# Designing a minibinder against guanine deaminase

A tryptophan, with its broad indole ring, marks this site on an Actinomycetes guanine deaminase. It sits on a helix beside a largely nonpolar strand, and the starting 74-residue minibinder was modelled across both. All structures here were computed, and each change in binding reflects a prediction about the interface rather than a measurement.

Target sequence: MGSPPEGRVKSGTAGYGRTMIVSAPTTADLPYLRRCVDLARAALDEGDEPFGSLLVHEGVIVFEDRNRVSGGDATRHPEFEIARWAAEHLTPAQRAAALTYTSGEHCAMCSAAHAWVGLGRIAYAGSTEQLVAWHAAWGLAPSPVTPLPINAVAPGVPVAGPEPSLADELRALHARAAGVDA

Starting binder: DDDENDLSEDEARELLEEAYREGADAGEDVIAADLIEDLQAYRKKKGKKGKPSDKELRILYAVYRRMKKEWAAR

Backbone model:
């Protein structure tokens, strides 16, 4: 549904896009996004991939995790663990009200899990588009998974990102993970 | 059957202190996940099914916010 062709606005279009499905992070998001980058650094320092994520309910960090793929299970993404934890511990209404923060935009697996369990808004520090561009610039092999943005997989999830003030730090973490000098 | 017999502030403090002690080396960002899991275990011991209510979580979070300020002042 769109605006009338002649510029007349239908009442139902006032909230399209309510462009708020994809938005810039707010000042309130930033401390949580910085925490996610710190978790990503901790993962990298321990030999995992540099990704970290957390879940907030009513202003409280109720769960956080970081990438743990070095143990041989490449699905051990923090965003996936958040979805599994939320399904186990929160009611559907609590999940819908919870806010997810992450250092890197959810991949297709994690986006699907997020949507299936009914979790709410996601804010991410680094986008899939940024990571794809960095990997391409460094000559890295493509991922076995199509690098879809969250809303290509889960169109109804409100998202915010990327956060420009964290971009250089994130790029440096991912360059380190890839074994490249940036 | 007694959903009104929810988490007391004293019980929340006890759960929080135990979880904080276990994660204290991590510093100011003690997360509430262990408390919620402990609360679910406590509810199971009482014969209650399902996940914690919003009322129980509001009590837990209120005590958690207060104790974070206390820990930060130490």
């Amino acid at each position: 549904m769109g605006s009338p062709p002649e510029g007349r606005v239908k009442s139902g279009t006032a909230g399209y896009g309510r462009t708020m499905i994809v938005s810039a992070p707010t000042t309130a998001d930033l401390p949580y996004l910085r925490r996610c980058v710190d978790l990503a650094r901790a993962a990298l320092d321990e030999g995992d991939e540099p990704f970290g994520s957390l879940l907030v309910h009513e202003g409280v960090i109720v769960f956080e995790d970081r990438n743990r793929v070095s143990g041989g299970d490449a699905t051990r993404h923090p965003e996936f663990e958040i979805a599994r934890w939320a399904a186990e511990h929160l009611t559907p209404a609590q999940r819908a009200a919870a806010l997810t923060y992450t250092s890197g935009e959810h991949c297709a697996m994690c986006s699907a899990a997020h949507a299936w369990v009914g979790l709410g808004r996601i804010a991410y520090a680094g986008s899939t588009e940024q990571l794809v561009a960095w990997h391409a610039a460094w000559g890295l092999a493509p991922s076995p998974v199509t690098p879809l943005p969250i809303n290509a997989v889960a169109p109804g999830v409100p998202v915010a990102g990327p956060e420009p003030s964290l971009a250089d730090e994130l790029r440096a973490l991912h360059a380190r993970a890839a074994g490249v000098d940036a | 059957d007694d959903d009104e017999n929810d988490l007391s502030e004293d019980e929340a403090r006890e759960l929080l202190e135990e979880a904080y002690r276990e994660g204290a080396d991590a510093g100011e960002d003690v997360i509430a996940a262990d408390l919620i899991e402990d609360l679910q275990a406590y509810r199971k011991k009482k014969g209650k099914k399902g996940k914690p209510s919003d009322k129980e979580l509001r009590i837990l979070y209120a005590v958690y916010r207060r104790m974070k300020k206390e820990w930060a002042a130490r």

Each design was made from, and compared with, the best sequence up to that point, called the parent sequence.

## The target's strand and Trp85

The first design put arginine in place of the binder's Ala33, and in silico its affinity declined. Ala33, on the second helix, had made a backbone hydrogen bond with the target's Val62 and packed against its Phe63 and Trp85. The variant could not be placed reliably, perhaps because a long, charged side chain did not fit this close approach.

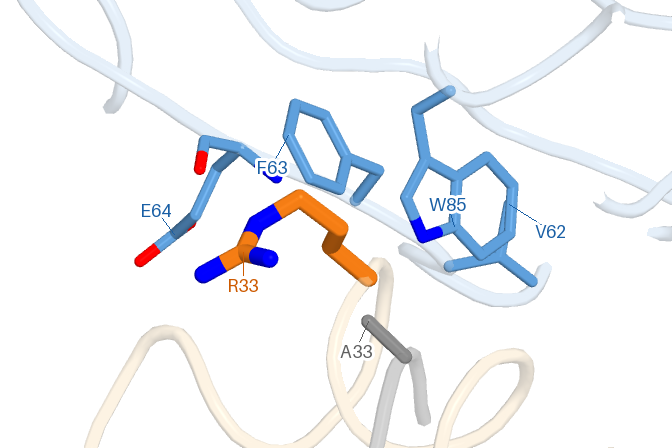
Arginine in place of Ala33, overlaid on the parent's pose near target Val62, Phe63, Glu64 and Trp85, with the old side chain gray, the new one orange and the target blue. Here and below, any dashes link polar atoms that lie close in one sampled model; the description keeps to bonds found in a majority of the models.

Isoleucine in place of the binder's Ala33 pushed predicted binding downward and left the pose uncertain. Isoleucine is nonpolar, like the target's Phe63 and Trp85, so size seemed a likelier obstacle than charge alone.

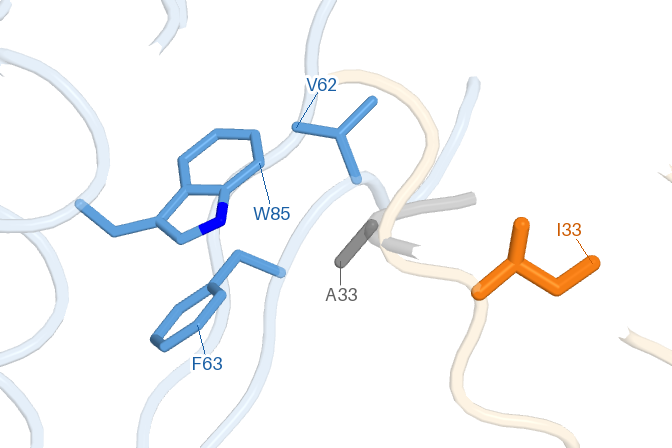
Isoleucine in place of Ala33, overlaid near target Val62, Phe63 and Trp85.

Arginine in place of the binder's Tyr64 was flagged for a possible loss of predicted affinity. This third-helix tyrosine had rested against the target's Val60, a nonpolar partner that may have suited a charged group poorly. No dependable pose emerged to check that idea.

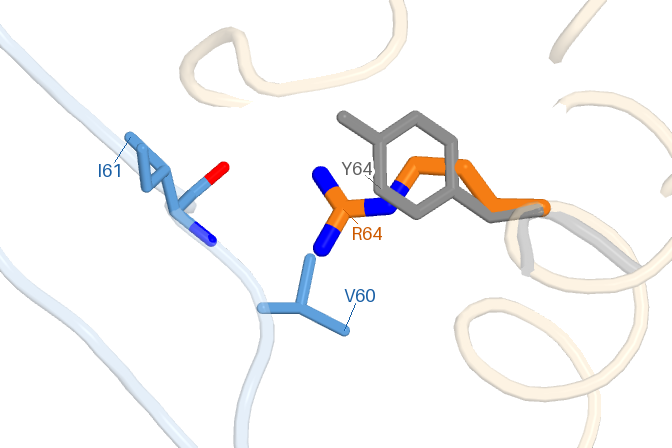
Arginine in place of Tyr64, overlaid near target Val60 and Ile61.

Tyrosine in place of the binder's Ala33 seemed to hurt modelled binding, with no clear placement on the target. Aromatic rings can pack well together, but the space beside the target's Phe63 and Trp85 apparently held little more than a methyl group.

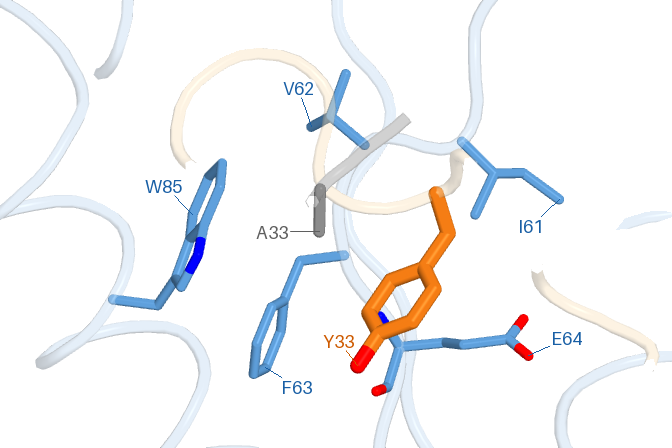
Tyrosine in place of Ala33, overlaid near target Val62, Phe63 and Trp85.

With valine in place of the binder's Glu37, computed affinity fell below that of the parent sequence. The glutamate had only grazed the target's Trp85 and His89, and the variant's pose was unresolved, so contacts explained little. Valine cannot hydrogen-bond through its side chain and favors helices less, either of which might have mattered.

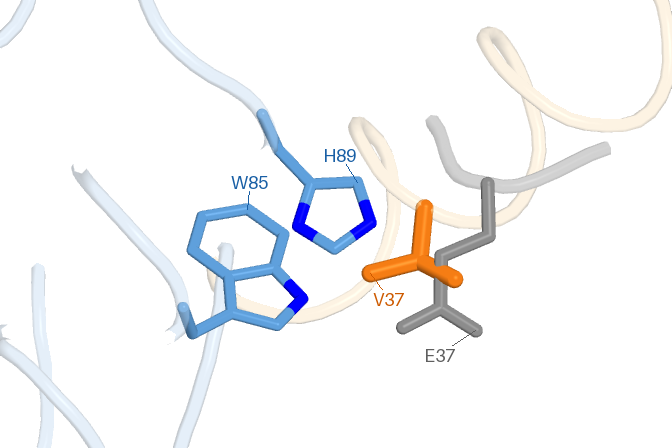
Valine in place of Glu37, overlaid near target Trp85 and His89.

Phenylalanine in place of the binder's Arg65 drove predicted binding down. From the third helix, the arginine had hydrogen-bonded to the backbone of the target's Glu58. A phenyl ring cannot supply that bond, a plausible cause of the loss, although the variant gave no trustworthy pose.

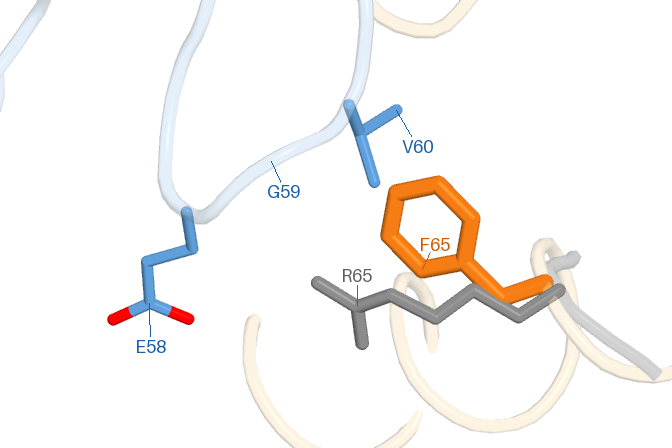
Phenylalanine in place of Arg65, overlaid near target Glu58, Gly59 and Val60.

Glycine in place of the binder's Ala32 registered as a possible drop in computed affinity. The alanine had packed on the target's Val62 and shared a backbone hydrogen bond with its Ile61. Glycine removed the methyl group and may have loosened the helix, and the binder's position became uncertain.

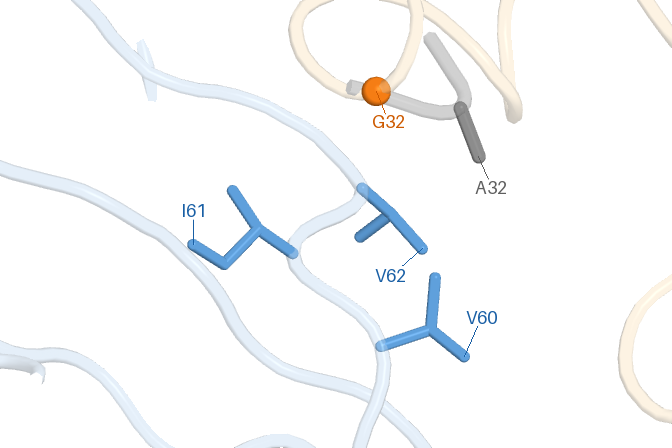
Glycine in place of Ala32, overlaid near target Val60, Ile61 and Val62.

## The binder's second and third helices

Aspartate in place of the binder's Glu37, together with serine in place of its Tyr64, appeared neutral for predicted binding. Aspartate kept the negative charge, while serine gave up the ring that had touched the target's Val60. That ring may therefore have been dispensable, but the paired mutations and an unreliable pose limited the inference.

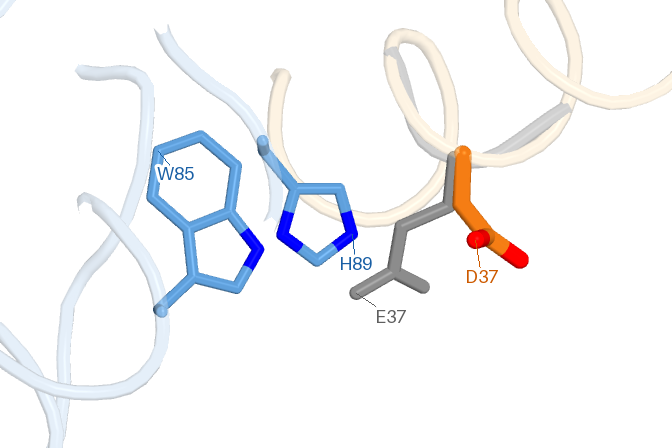
Aspartate in place of Glu37, with target Trp85 and His89.

The next design put asparagine in place of the binder's Gln40 and leucine in place of its Tyr61, and in silico its affinity was on par with the parent sequence. Gln40 had brushed the target's Glu88 and His89, and asparagine brushed only the latter. Leucine kept the packing on target Val60 and Val62 but lost the tyrosine's contacts with His57 and Glu58, including a hydrogen bond to the histidine. New packing, of binder Leu57 on target His57 and binder Arg65 on target Val60, may have compensated. The starting sequence remained the parent.

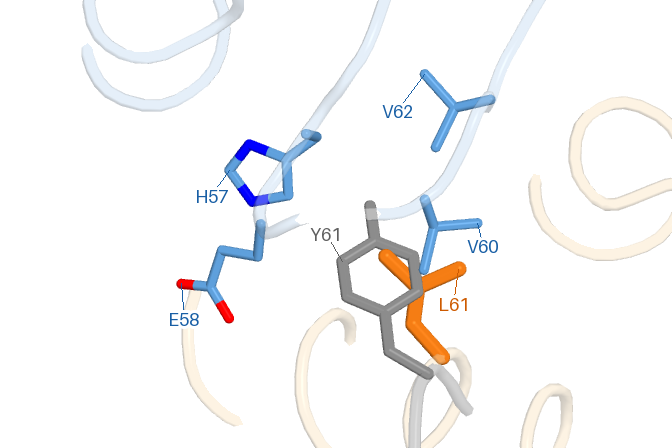
Leucine in place of Tyr61, with target His57, Glu58, Val60 and Val62.

## The binder's loops and neighboring helix contacts

Asparagine in place of the binder's Asp29 pushed predicted binding upward, and this design became the parent sequence. Neither residue made lasting contact from this loop. Elsewhere, binder Arg58 began packing on target Glu58, while binder Lys51 stopped packing on target Glu88. Removing a negative charge might have eased the approach to a site with several glutamates, but no direct contact accounted for the gain.

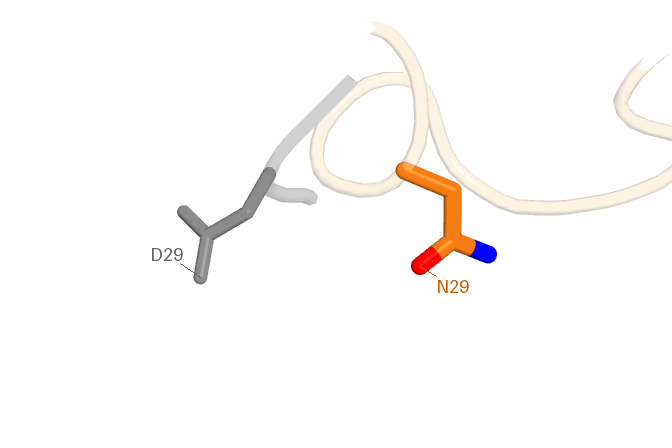
Asparagine in place of Asp29, with the old binder laid onto the new pose and no target residue near enough to draw.

Lysine in place of the binder's Glu37, combined with leucine in place of its Tyr61, was flagged for a large loss of predicted affinity and had no reliable pose. In the new parent, Glu37 had hydrogen-bonded to the target's Trp85 and packed on its His89, and lysine cannot accept such a bond. Leucine also removed the hydroxyl available to the target's His57. Its earlier tolerance cast suspicion on the lysine, but that was in a different background, so neither mutation could be singled out.

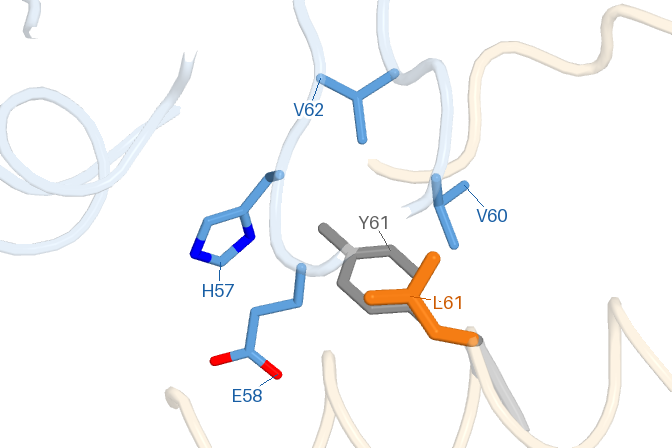
Leucine in place of Tyr61, overlaid near target His57, Glu58, Val60 and Val62.

Lysine in place of the binder's Glu28, with proline in place of its Lys51, seemed to help modelled binding, and both mutations were carried forward. Position 28 made no stable contact before or after. Proline gave up the lysine's hydrogen bonds to the backbone of target Ala87 and Leu90, but kept its packing on His89, Leu90 and Thr91. It also removed a positive charge near the target's Arg95 and may have stiffened the loop. Binder Gln40 gained a hydrogen bond to the backbone of target Glu88, and binder Leu57 now packed on target Gln94. The credit could not be divided between the mutations.

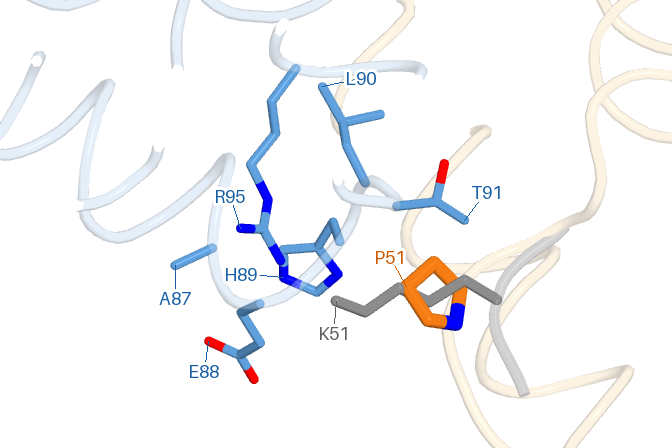
Proline in place of Lys51, with target Ala87, Glu88, His89, Leu90, Thr91 and Arg95.

With valine in place of the binder's Leu57, affinity in silico fell far below that of the parent sequence. Leucine had packed on the target's Gln94, whereas the shorter valine only skimmed it and His57. The bond from binder Gln40 to target Glu88 also vanished, suggesting that leucine's reach had helped seat the wider interface.

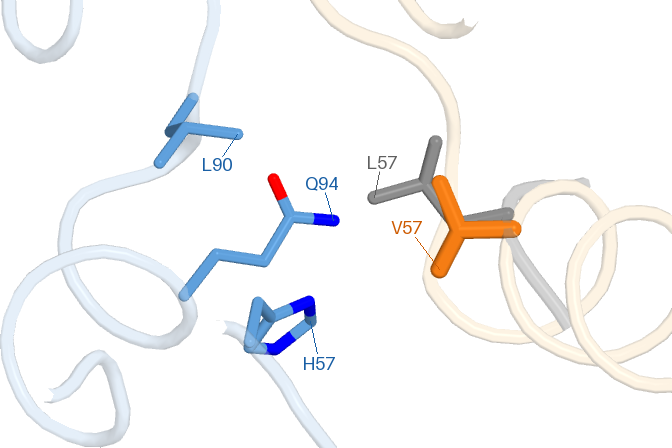
Valine in place of Leu57, with target His57, Leu90 and Gln94.

Threonine in place of the binder's Ile31 sent predicted binding sharply upward, making this design the parent sequence. The loop isoleucine had only lightly touched the target's Glu64, and threonine made no persistent contact, so the contacts did not explain the gain. A smaller, polar residue may have suited this spot just before the second helix.

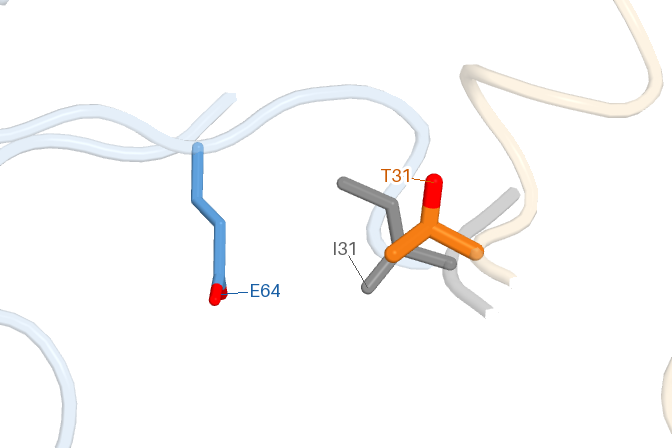
Threonine in place of Ile31, with target Glu64.

Tryptophan in place of the binder's Pro52 signalled a large loss of computed affinity, and the binder could no longer be placed with confidence. The proline's backbone had hydrogen-bonded to the target's Gln94. Exchanging its rigid ring for a bulky indole may have distorted the loop that presented this bond.

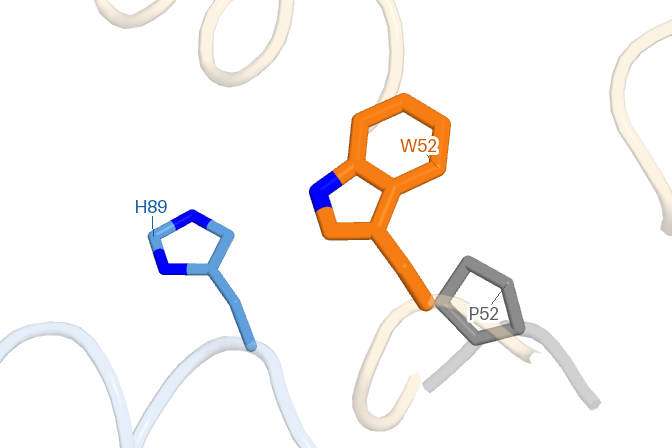
Tryptophan in place of Pro52, overlaid near target His89.

## What the target wants

The best design carried lysine in place of Glu28, asparagine in place of Asp29, threonine in place of Ile31 and proline in place of Lys51. Its interface was modelled with confidence, and its predicted binding far exceeded that of the start.

Final binder: DDDENDLSEDEARELLEEAYREGADAGKNVTAADLIEDLQAYRKKKGKKGPPSDKELRILYAVYRRMKKEWAAR

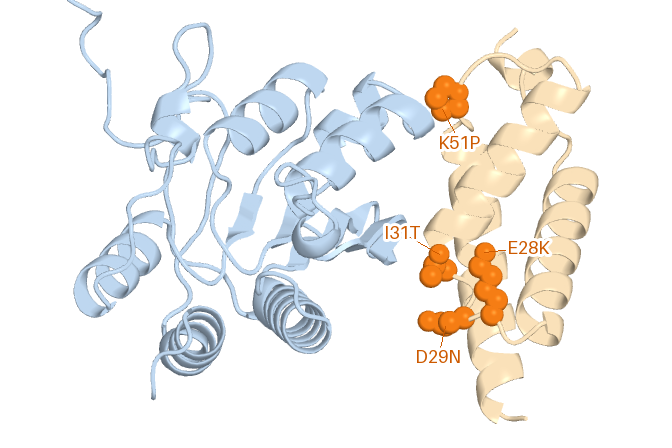
The final complex, with the target pale blue, the binder pale orange and the side chains that differ from the start as orange spheres.

On the binder's second helix, the predictions favored a small Ala33 against target Val62, Phe63 and Trp85, and alanine over glycine at position 32. Nonpolar Ile36, never varied, packed on target Val62 and Trp85. Acidic Glu37 hydrogen-bonded to the target's Trp85, and polar Gln40 to its Glu88 backbone and His89.

Along the following loop and third helix, they favored prolines at 51 and 52 and the reach of Leu57, with binder Asp54 adding a hydrogen bond to target Gln94. Binder Tyr61 and Tyr64 covered the target's strand, though each was replaced in one paired design with little predicted change. The binder's Arg58 met the target's Glu58 with a salt bridge, and its Arg65 bonded to that glutamate's backbone.

The predictions also favored threonine at binder position 31 and less negative charge in that loop, despite its lack of steady contact. They argued against bulk at binder positions 33 and 52, valine at 37 or 57, arginine at 64, phenylalanine at 65, and lysine at 37 paired with leucine at 61.